Variants of a minibinder against PexRD54

The target was the WY domain-containing RxLR effector PexRD54 from Phytophthora.

Target sequence: MNDPSTVKIAKLVQREQSKYWLDEKTPPRIVFHFLKLNKAEEKTLASSDFKVWAKYLNDFNHRYPKEKTTMLDGLMAKGNYIEISLLRIFDAAKKDPSTEKLATNLQNALINKWIVAKEKPAHLRGLFNGVPTSDEMNARYVEKLEALSRNTS

Starting binder sequence: SKKKLNLKEILELGEEVKKIPLAPSNSELTSVLVELHKKYNPTEDSFKKVLRFGFDPFKKEIMRRFFG

Structure prediction before any mutation:
Amino acid sequence: MNDPSTVKIAKLVQREQSKYWLDEKTPPRIVFHFLKLNKAEEKTLASSDFKVWAKYLNDFNHRYPKEKTTMLDGLMAKGNYIEISLLRIFDAAKKDPSTEKLATNLQNALINKWIVAKEKPAHLRGLFNGVPTSDEMNARYVEKLEALSRNTS
Amino acid sequence: SKKKLNLKEILELGEEVKKIPLAPSNSELTSVLVELHKKYNPTEDSFKKVLRFGFDPFKKEIMRRFFG
Repeated sequence: MNDPSTVKIAKLVQREQSKYWLDEKTPPRIVFHFLKLNKAEEKTLASSDFKVWAKYLNDFNHRYPKEKTTMLDGLMAKGNYIEISLLRIFDAAKKDPSTEKLATNLQNALINKWIVAKEKPAHLRGLFNGVPTSDEMNARYVEKLEALSRNTS
Repeated sequence: SKKKLNLKEILELGEEVKKIPLAPSNSELTSVLVELHKKYNPTEDSFKKVLRFGFDPFKKEIMRRFFG
């Protein structure tokens, strides 16, 4: 039901619910669960509820900068997605033009997280064996490590 | 034509809002709250108070403050 008065009321409800969560300092990882995004799987990034969560995350980080959470850390927070699930989610989201750029940015954030953690490419290949996008991401990771080695030698 | 809800009406409607499962999908939440809005035709400010009370875990404190 999409008549103008229904849309107006729905937007009011959404604003007030998000404002309530923000005033209560609700962690973005918990709002993710409230929106049931932890159950959305491959459709997570394209969900209309994900847009609500992404706006909430931004507002939370601005209002509570000492407790800010990156989007990647929110997605990986306890009870949300483990890395192998995110590999599948990002791969699916890259095939959709509306989420392709976001998914690519999140893949790059994950690779940077591996760099900081000093993960070994062979170890990651073992952990993610059989996930097609993991081979492509591992190749990108190796290339980035090689580029960093050239710049430091 | 829009009604300014009194405190009793706000609290009663807030209880109806609280029956909505915590963190439903936007469509489920929207359907219930649109029907409530249509039924009572409240002012925006009154409806915001209904939503705040229905979301607010402190409804007992509001009752104590106004009725105790």

All structures and effects on binding described here were predicted by a model, and none was measured in the laboratory.

1. The first round combined His37 to Val in the binder's second helix with Arg52 to Val and Asp56 to Leu in its third, and the variant was expected to be a weaker binder than the start. Neither design could be placed reliably on the target, so contacts offered no explanation. The starting design remained the current lead.

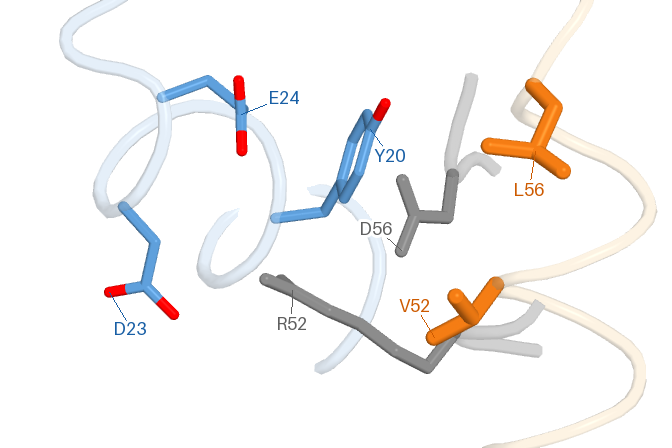
Arg52 to Val and Asp56 to Leu, with old side chains in gray, new ones in orange, and target Tyr20, Asp23 and Glu24 in blue. In every panel, a dashed line is a polar contact in that particular model; the discussion ignores those that don't recur across predictions.

2. Pro24 to Ala, in the loop between the binder's first two helices, was expected to give a much stronger binder and was carried forward. The complex now had a well-defined arrangement, although Ala24 itself made no consistent contact with the target. Proline restricts the backbone, so its removal may have let the loop and the following helix settle more favorably.

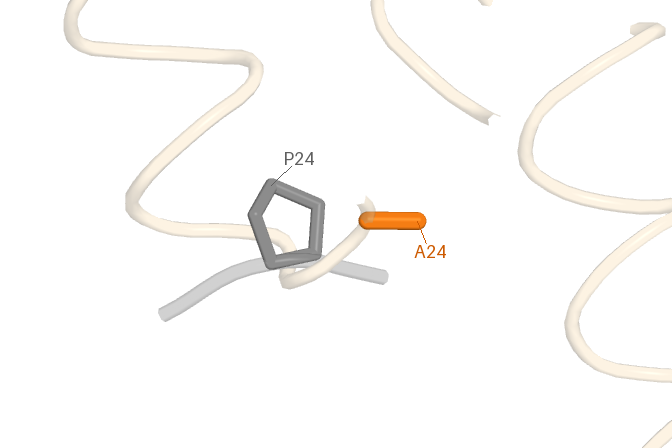
Pro24 to Ala, with the old binder overlaid on the new pose and no target residue near enough to draw.

3. With Lys48 to Ile in the third helix, the design was expected to be a weaker binder than the current lead. Lysine had formed a salt bridge with target Glu16, despite lying near the target's positive Arg15 and Lys19. Isoleucine rested against target Leu12 and Glu16 but could not pair charges, suggesting that the salt bridge was worth more than the added nonpolar contact.

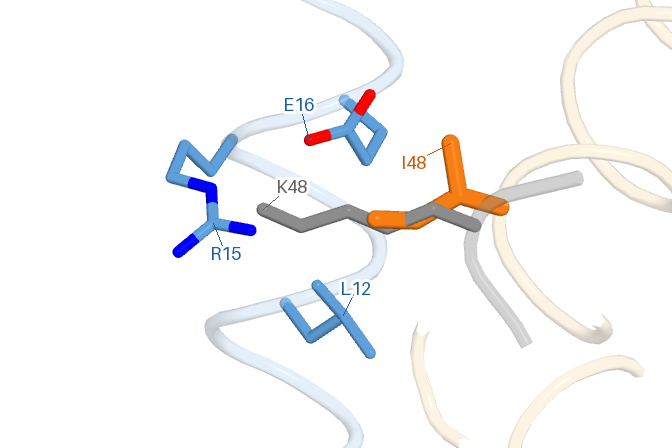
Lys48 to Ile beside target Leu12, Arg15 and Glu16.

4. A much weaker binder was expected from Phe55 to Met, also in the third helix. The phenylalanine had lain against target Glu16, Gln17 and Tyr20, whereas the methionine variant had no dependable placement. A flexible chain probably could not replace the broad, rigid ring on this stretch of target helix.

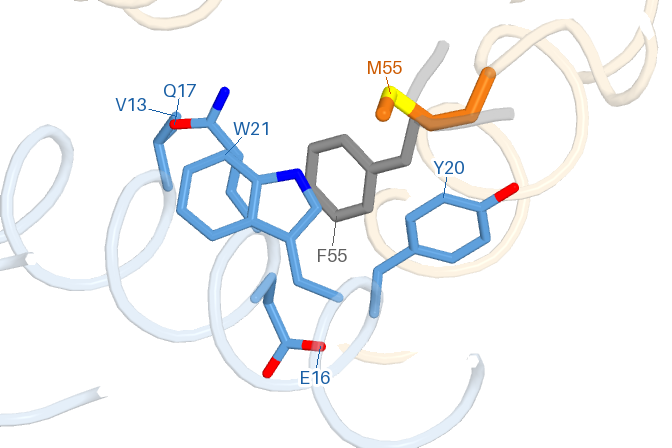
Phe55 to Met with target Val13, Glu16, Gln17, Tyr20 and Trp21.

5. Phe47 to Arg, early in the third helix, was expected to make the binder much weaker. Phe47 had covered a hydrophobic patch formed by target Ile9, Leu12 and Val13, and with arginine the binding arrangement became uncertain. The likely cost was bringing a charge onto a surface that could not compensate for its lost hydration.

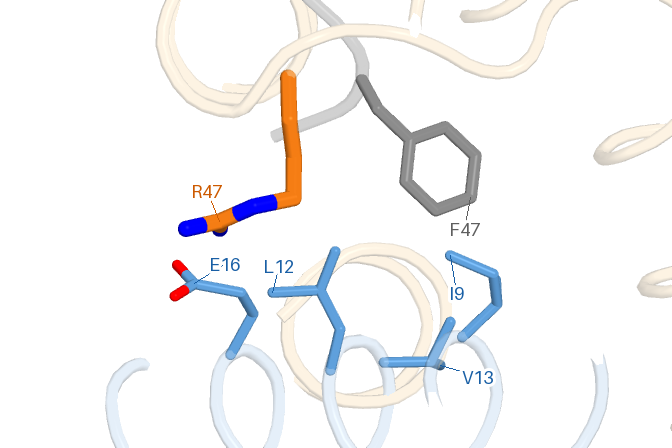
Phe47 to Arg, with the variant overlaid on the earlier pose beside target Ile9, Leu12, Val13 and Glu16.

6. The variant carrying Val34 to Met in the second helix was expected to be a much weaker binder. Valine had fitted against target Thr6, Ile9 and Ala10, and no reliable complex emerged after the mutation. Since both side chains are nonpolar, the longer methionine may simply have lacked room.

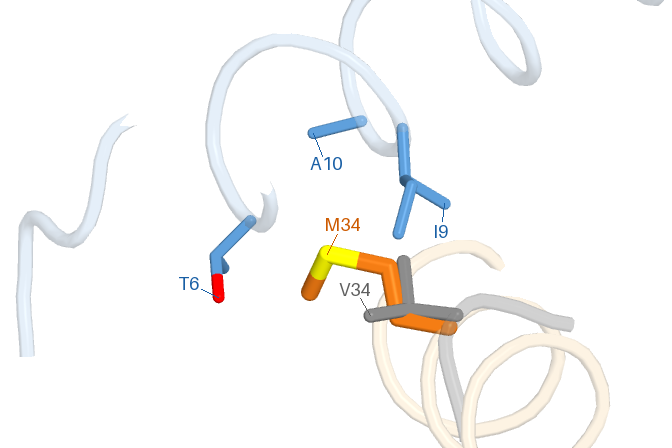
Val34 to Met beside target Thr6, Ile9 and Ala10.

7. Ile62 to Met, in the third helix, was expected to yield a stronger binder, and this variant became the current lead. Both residues touched target Phe34, while a salt bridge between binder Arg52 and target Asp23 disappeared. The unbranched methionine may have adapted better to the aromatic ring, but the contacts alone did not explain the gain.

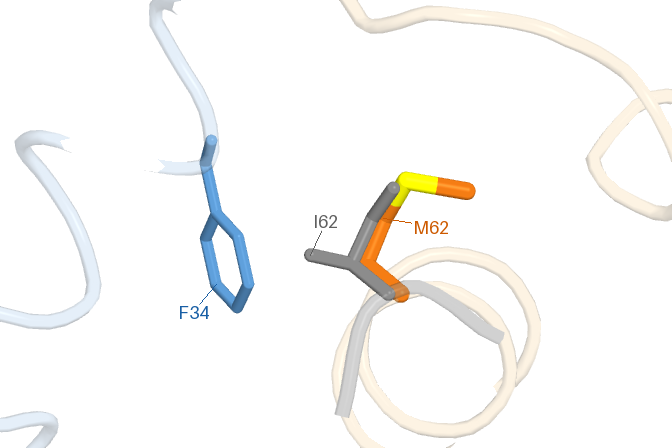
Ile62 to Met next to target Phe34.

8. Lys48 to Gly, Phe58 to Glu and Phe67 to Ala, all in the third helix, were together expected to produce a much weaker binder. In the current lead, Lys48 paired with target Glu16, Phe58 grazed target Gln17, and Phe67 leaned on target Ile30 and His33. The variant could not be positioned with confidence. The missing salt bridge, the missing rings and glycine's tendency to loosen a helix could each have contributed.

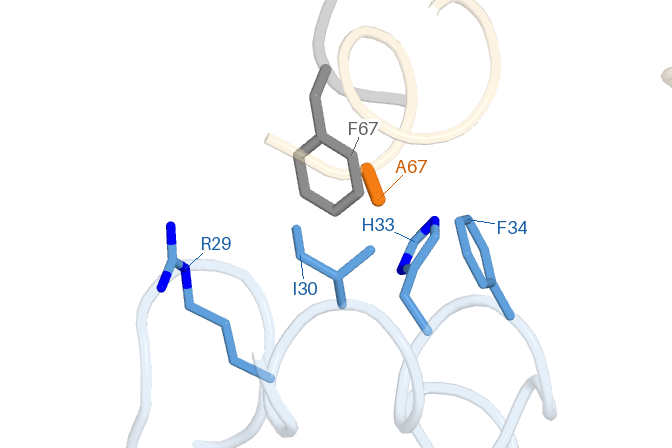
Phe67 to Ala with target Arg29, Ile30, His33 and Phe34.

9. His37 to Tyr, in the second helix, was expected to result in a weaker binder. Histidine had touched target Ile9, and tyrosine reached target Leu12 as well. However, binder Phe47 lost its contact with Leu12, binder Thr30 left target Val13, and binder Asn26 switched its hydrogen bond from target Gln17 to Asp49. The larger ring seemed to gain contact at the expense of its neighbors.

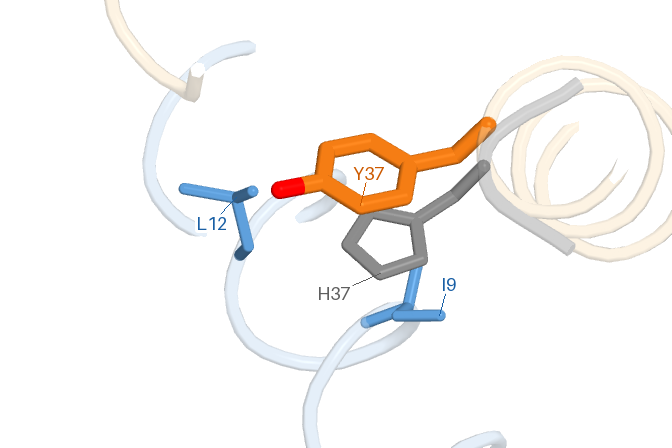
His37 to Tyr beside target Ile9 and Leu12.

10. After Phe55 to Leu, the design was expected to be a much weaker binder. Leucine kept the contact with target Tyr20 but not those with Glu16 and Gln17, and binder Val34 and Phe47 drew away from target Thr6 and Leu12, respectively. Together with round 4, this suggested that hydrophobicity was not enough at position 55 and that the ring's size and flatness mattered.

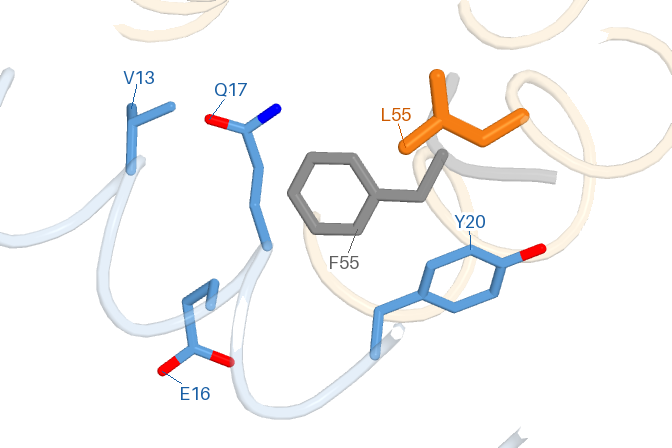
Phe55 to Leu with target Val13, Glu16, Gln17 and Tyr20.

11. This round joined Phe55 to Ile, Phe58 to Ser and Lys59 to Met in the third helix, and a much weaker binder was expected. The variant had no trustworthy placement. It lacked the rings that had met target Glu16, Gln17 and Tyr20, as well as a lysine that had touched target Tyr20 and Phe34, paired with Glu24 and hydrogen-bonded to Thr26. Earlier rounds made position 55 a plausible cause, though its share was not isolated.

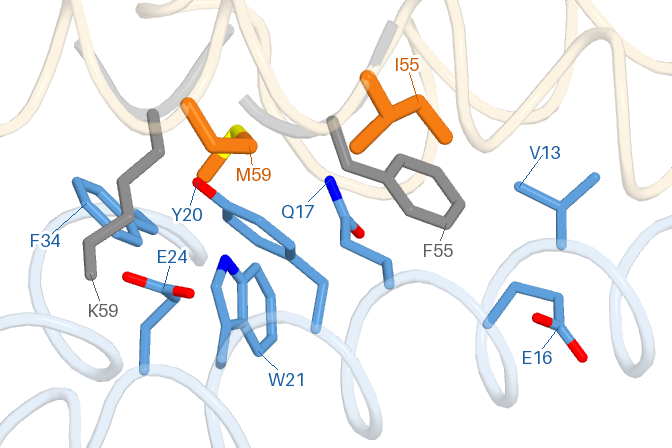
Lys59 to Met and Phe55 to Ile with target Val13, Glu16, Gln17, Tyr20, Trp21, Glu24 and Phe34.

12. Phe47 to Ile was expected to leave the binder much weaker. Where phenylalanine had spanned target Ile9, Leu12 and Val13, isoleucine reached only Leu12, and binder Thr30 and Val34 lost touch with target Val13 and Ala10, respectively. As both a charged and a smaller nonpolar replacement fared poorly, the patch appeared to need broad hydrophobic coverage.

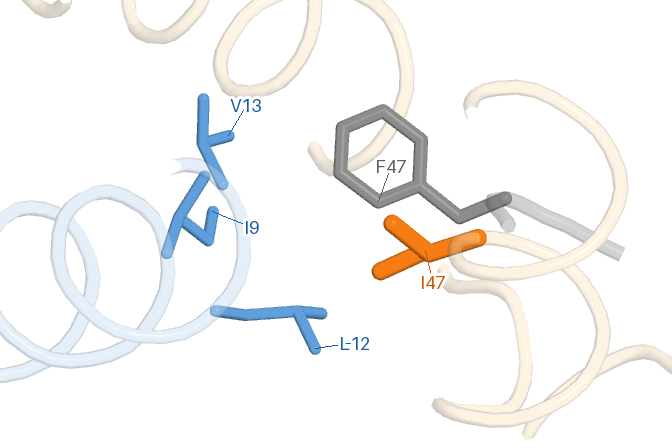
Phe47 to Ile beside target Ile9, Leu12 and Val13.

13. Pro21 to Met, Thr30 to Ser and Phe66 to Asp, in the first, second and third helices respectively, were expected to make a stronger binder, and all were carried forward. Pro21 had made no lasting contact, whereas Met21 and its neighbor Leu22 formed backbone hydrogen bonds with Lys36 in a target loop. Ser30 kept threonine's contact with target Ala10 but gave up Val13. Asp66 lay against target His33 and hydrogen-bonded to it, where phenylalanine had only brushed it. The new polar contacts may have outweighed losses elsewhere, but this round could not apportion credit.

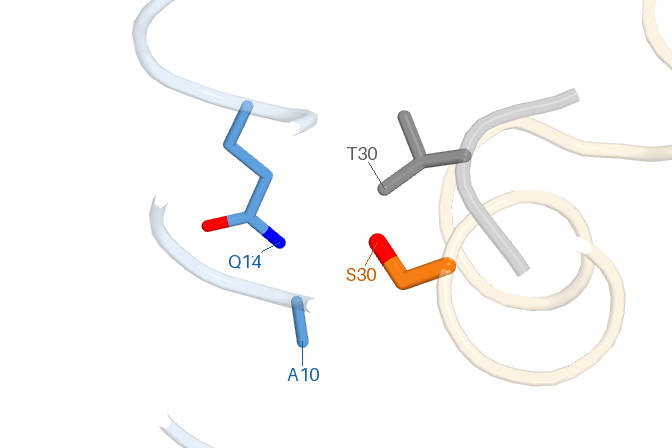
Thr30 to Ser near target Ala10 and Gln14, with the old binder overlaid on the new pose.

14. His37 to Tyr, now applied to the new current lead, was expected to give a much weaker binder. Either residue touched target Ile9, but the variant lost the backbone hydrogen bonds from binder Met21 and Leu22 to target Lys36, along with the bond from binder Asn26 to target Gln17. As in round 9, the extra bulk seemed to disturb distant parts of the interface.

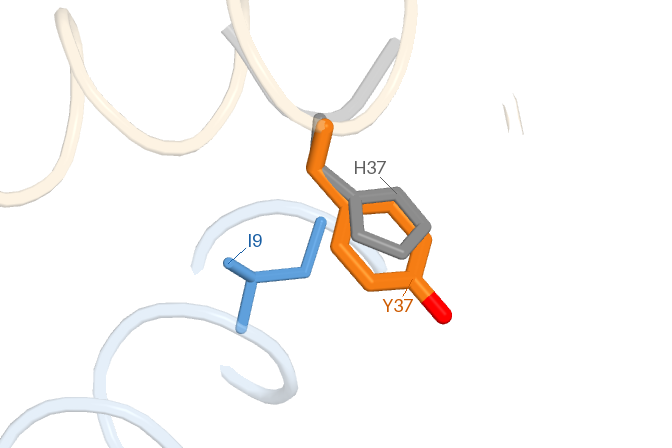
His37 to Tyr next to target Ile9.

15. The combination of Leu22 to Glu, His37 to Tyr and Asp66 to Ile was expected to be a much weaker binder. Glu22 only skimmed target Lys36 in place of the earlier backbone hydrogen bond, Tyr37 stayed on target Ile9, and Ile66 touched target His33 without hydrogen-bonding to it. Binder Phe47 also came away from target Ile9 and Leu12. Tyr37 had been unfavorable alone, so the cost of the other mutations remained unclear.

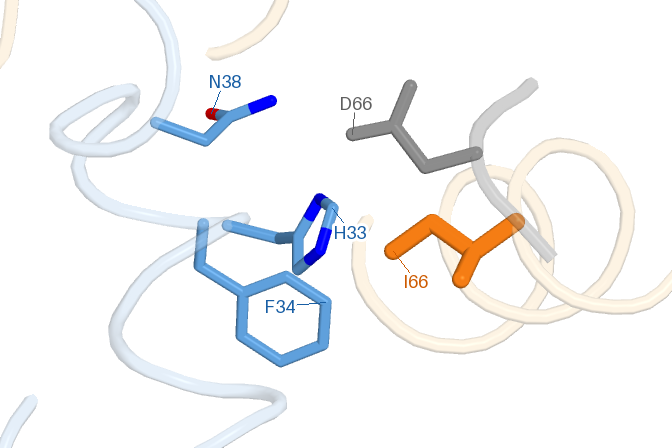
Asp66 to Ile with target His33, Phe34 and Asn38.

16. Met21 to Pro, which restored the starting residue, was expected to produce a much weaker binder. Proline made no persistent target contact, and the backbone hydrogen bonds from binder positions 21, 22 and 24 to target Lys36 all vanished. This isolated Met21 as important when Ser30 and Asp66 were present. Proline probably kept the backbone from adopting the shape that met Lys36.

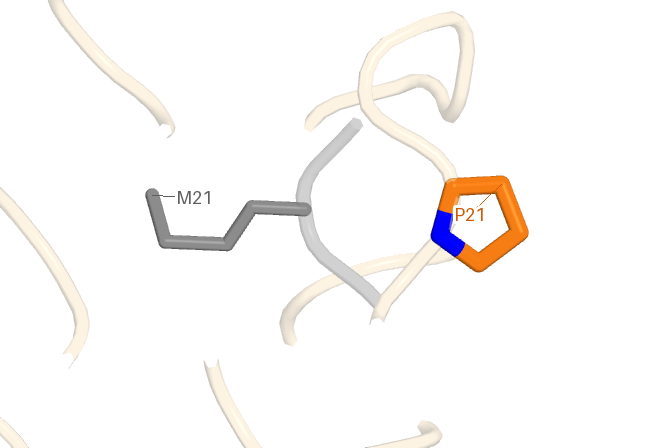
Met21 to Pro, with the old binder overlaid on the new pose and no target residue within drawing range.

17. With Lys38 to Gln in the second helix, the design was expected to bind about as well as the current lead, which was retained. Lysine had no regular partner on the target, and glutamine made only glancing contact with target Thr6. The position appeared peripheral enough to accept either polar side chain.

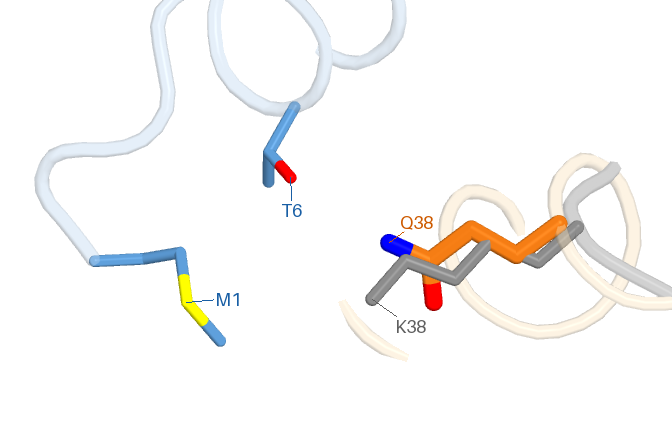
Lys38 to Gln near target Met1 and Thr6.

18. Met21 to Tyr, near the end of the first helix, was expected to make the binder much weaker. Tyrosine hydrogen-bonded to target Gln17 and lay against Phe34, but the binder shifted on the target. The backbone bonds from binder positions 21 and 22 to target Lys36 were lost, as was the bond from binder Asn26 to Gln17. Avoiding proline thus seemed insufficient here, since a bulky ring could pull the binder into a poorer arrangement.

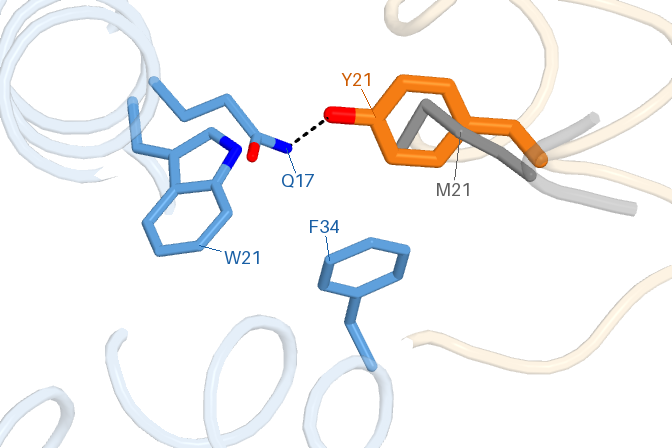
Met21 to Tyr with target Gln17, Trp21 and Phe34, the old binder being overlaid on the new pose.

19. For Lys59 to Gln in the third helix, the expectation was a much weaker binder. Lysine had rested on target Phe34, and glutamine kept that contact while touching target Tyr20 and hydrogen-bonding to Trp21 and Thr26. However, the binder's backbone bonds to target Lys36 disappeared, and binder Asp56 approached the similarly charged target Glu24. The local gains apparently did not repay these costs.

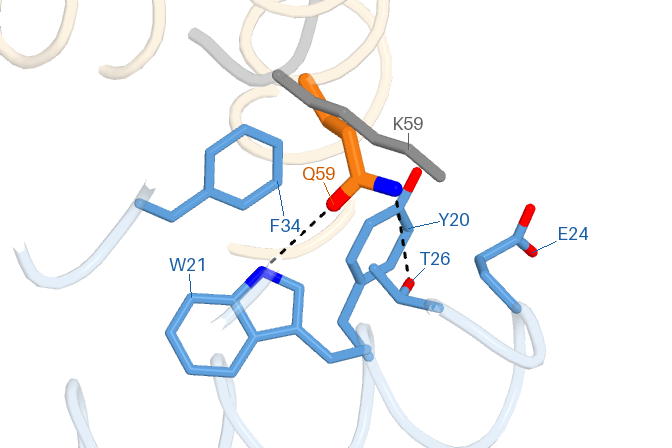
Lys59 to Gln with target Tyr20, Trp21, Glu24, Thr26 and Phe34.

The best design overall was that of round 13, which carried Pro21 to Met, Pro24 to Ala, Thr30 to Ser, Ile62 to Met and Phe66 to Asp. Its interface was predicted with confidence, and it was expected to be a much stronger binder than the start.

Final binder sequence: SKKKLNLKEILELGEEVKKIMLAASNSELSSVLVELHKKYNPTEDSFKKVLRFGFDPFKKEMMRRDFG

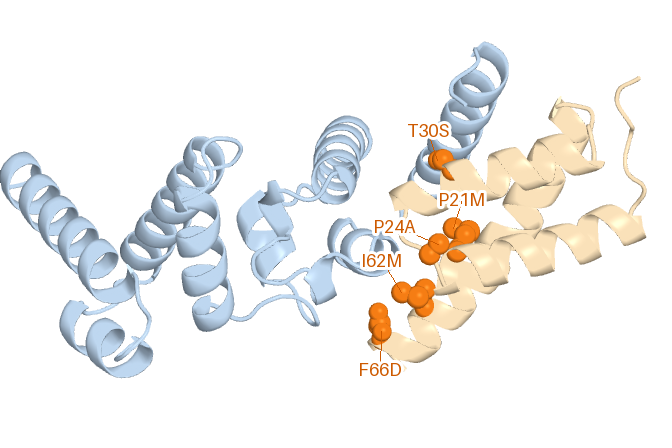
The final complex, with the target in pale blue, the binder in pale orange, and side chains that differ from the start as orange spheres.

Taken together, the predictions favored closely fitted nonpolar side chains along the target helix running from Thr6 to Tyr20. The binder did best with phenylalanine at position 47, over target Ile9, Leu12 and Val13, and at position 55, against target Glu16, Gln17 and Tyr20. Beside target Ile9, the compact Val34 and His37 were preferred to larger replacements. A positive residue was favored at binder position 48, where lysine joined binder Arg52 in pairing with target Glu16.

Around target Ile30, His33 and Phe34, the favored binder supplied nonpolar contact through Phe58, Met62, Met63 and Phe67, with methionine preferred to isoleucine at position 62. Binder Asp66 added a hydrogen bond to His33, though its separate value was not established. At target Lys36, the predictions favored backbone hydrogen bonds from binder Met21, Leu22 and Ala24.

The changes to avoid in the binder, according to the predictions, were proline at 21 or 24, tyrosine at 21 or 37, methionine at 34, isoleucine at 48, glutamine at 59, and loss of the ring at 47 or 55. New local contacts were generally a poor trade when they displaced binder Phe47 or broke the backbone bonds to target Lys36.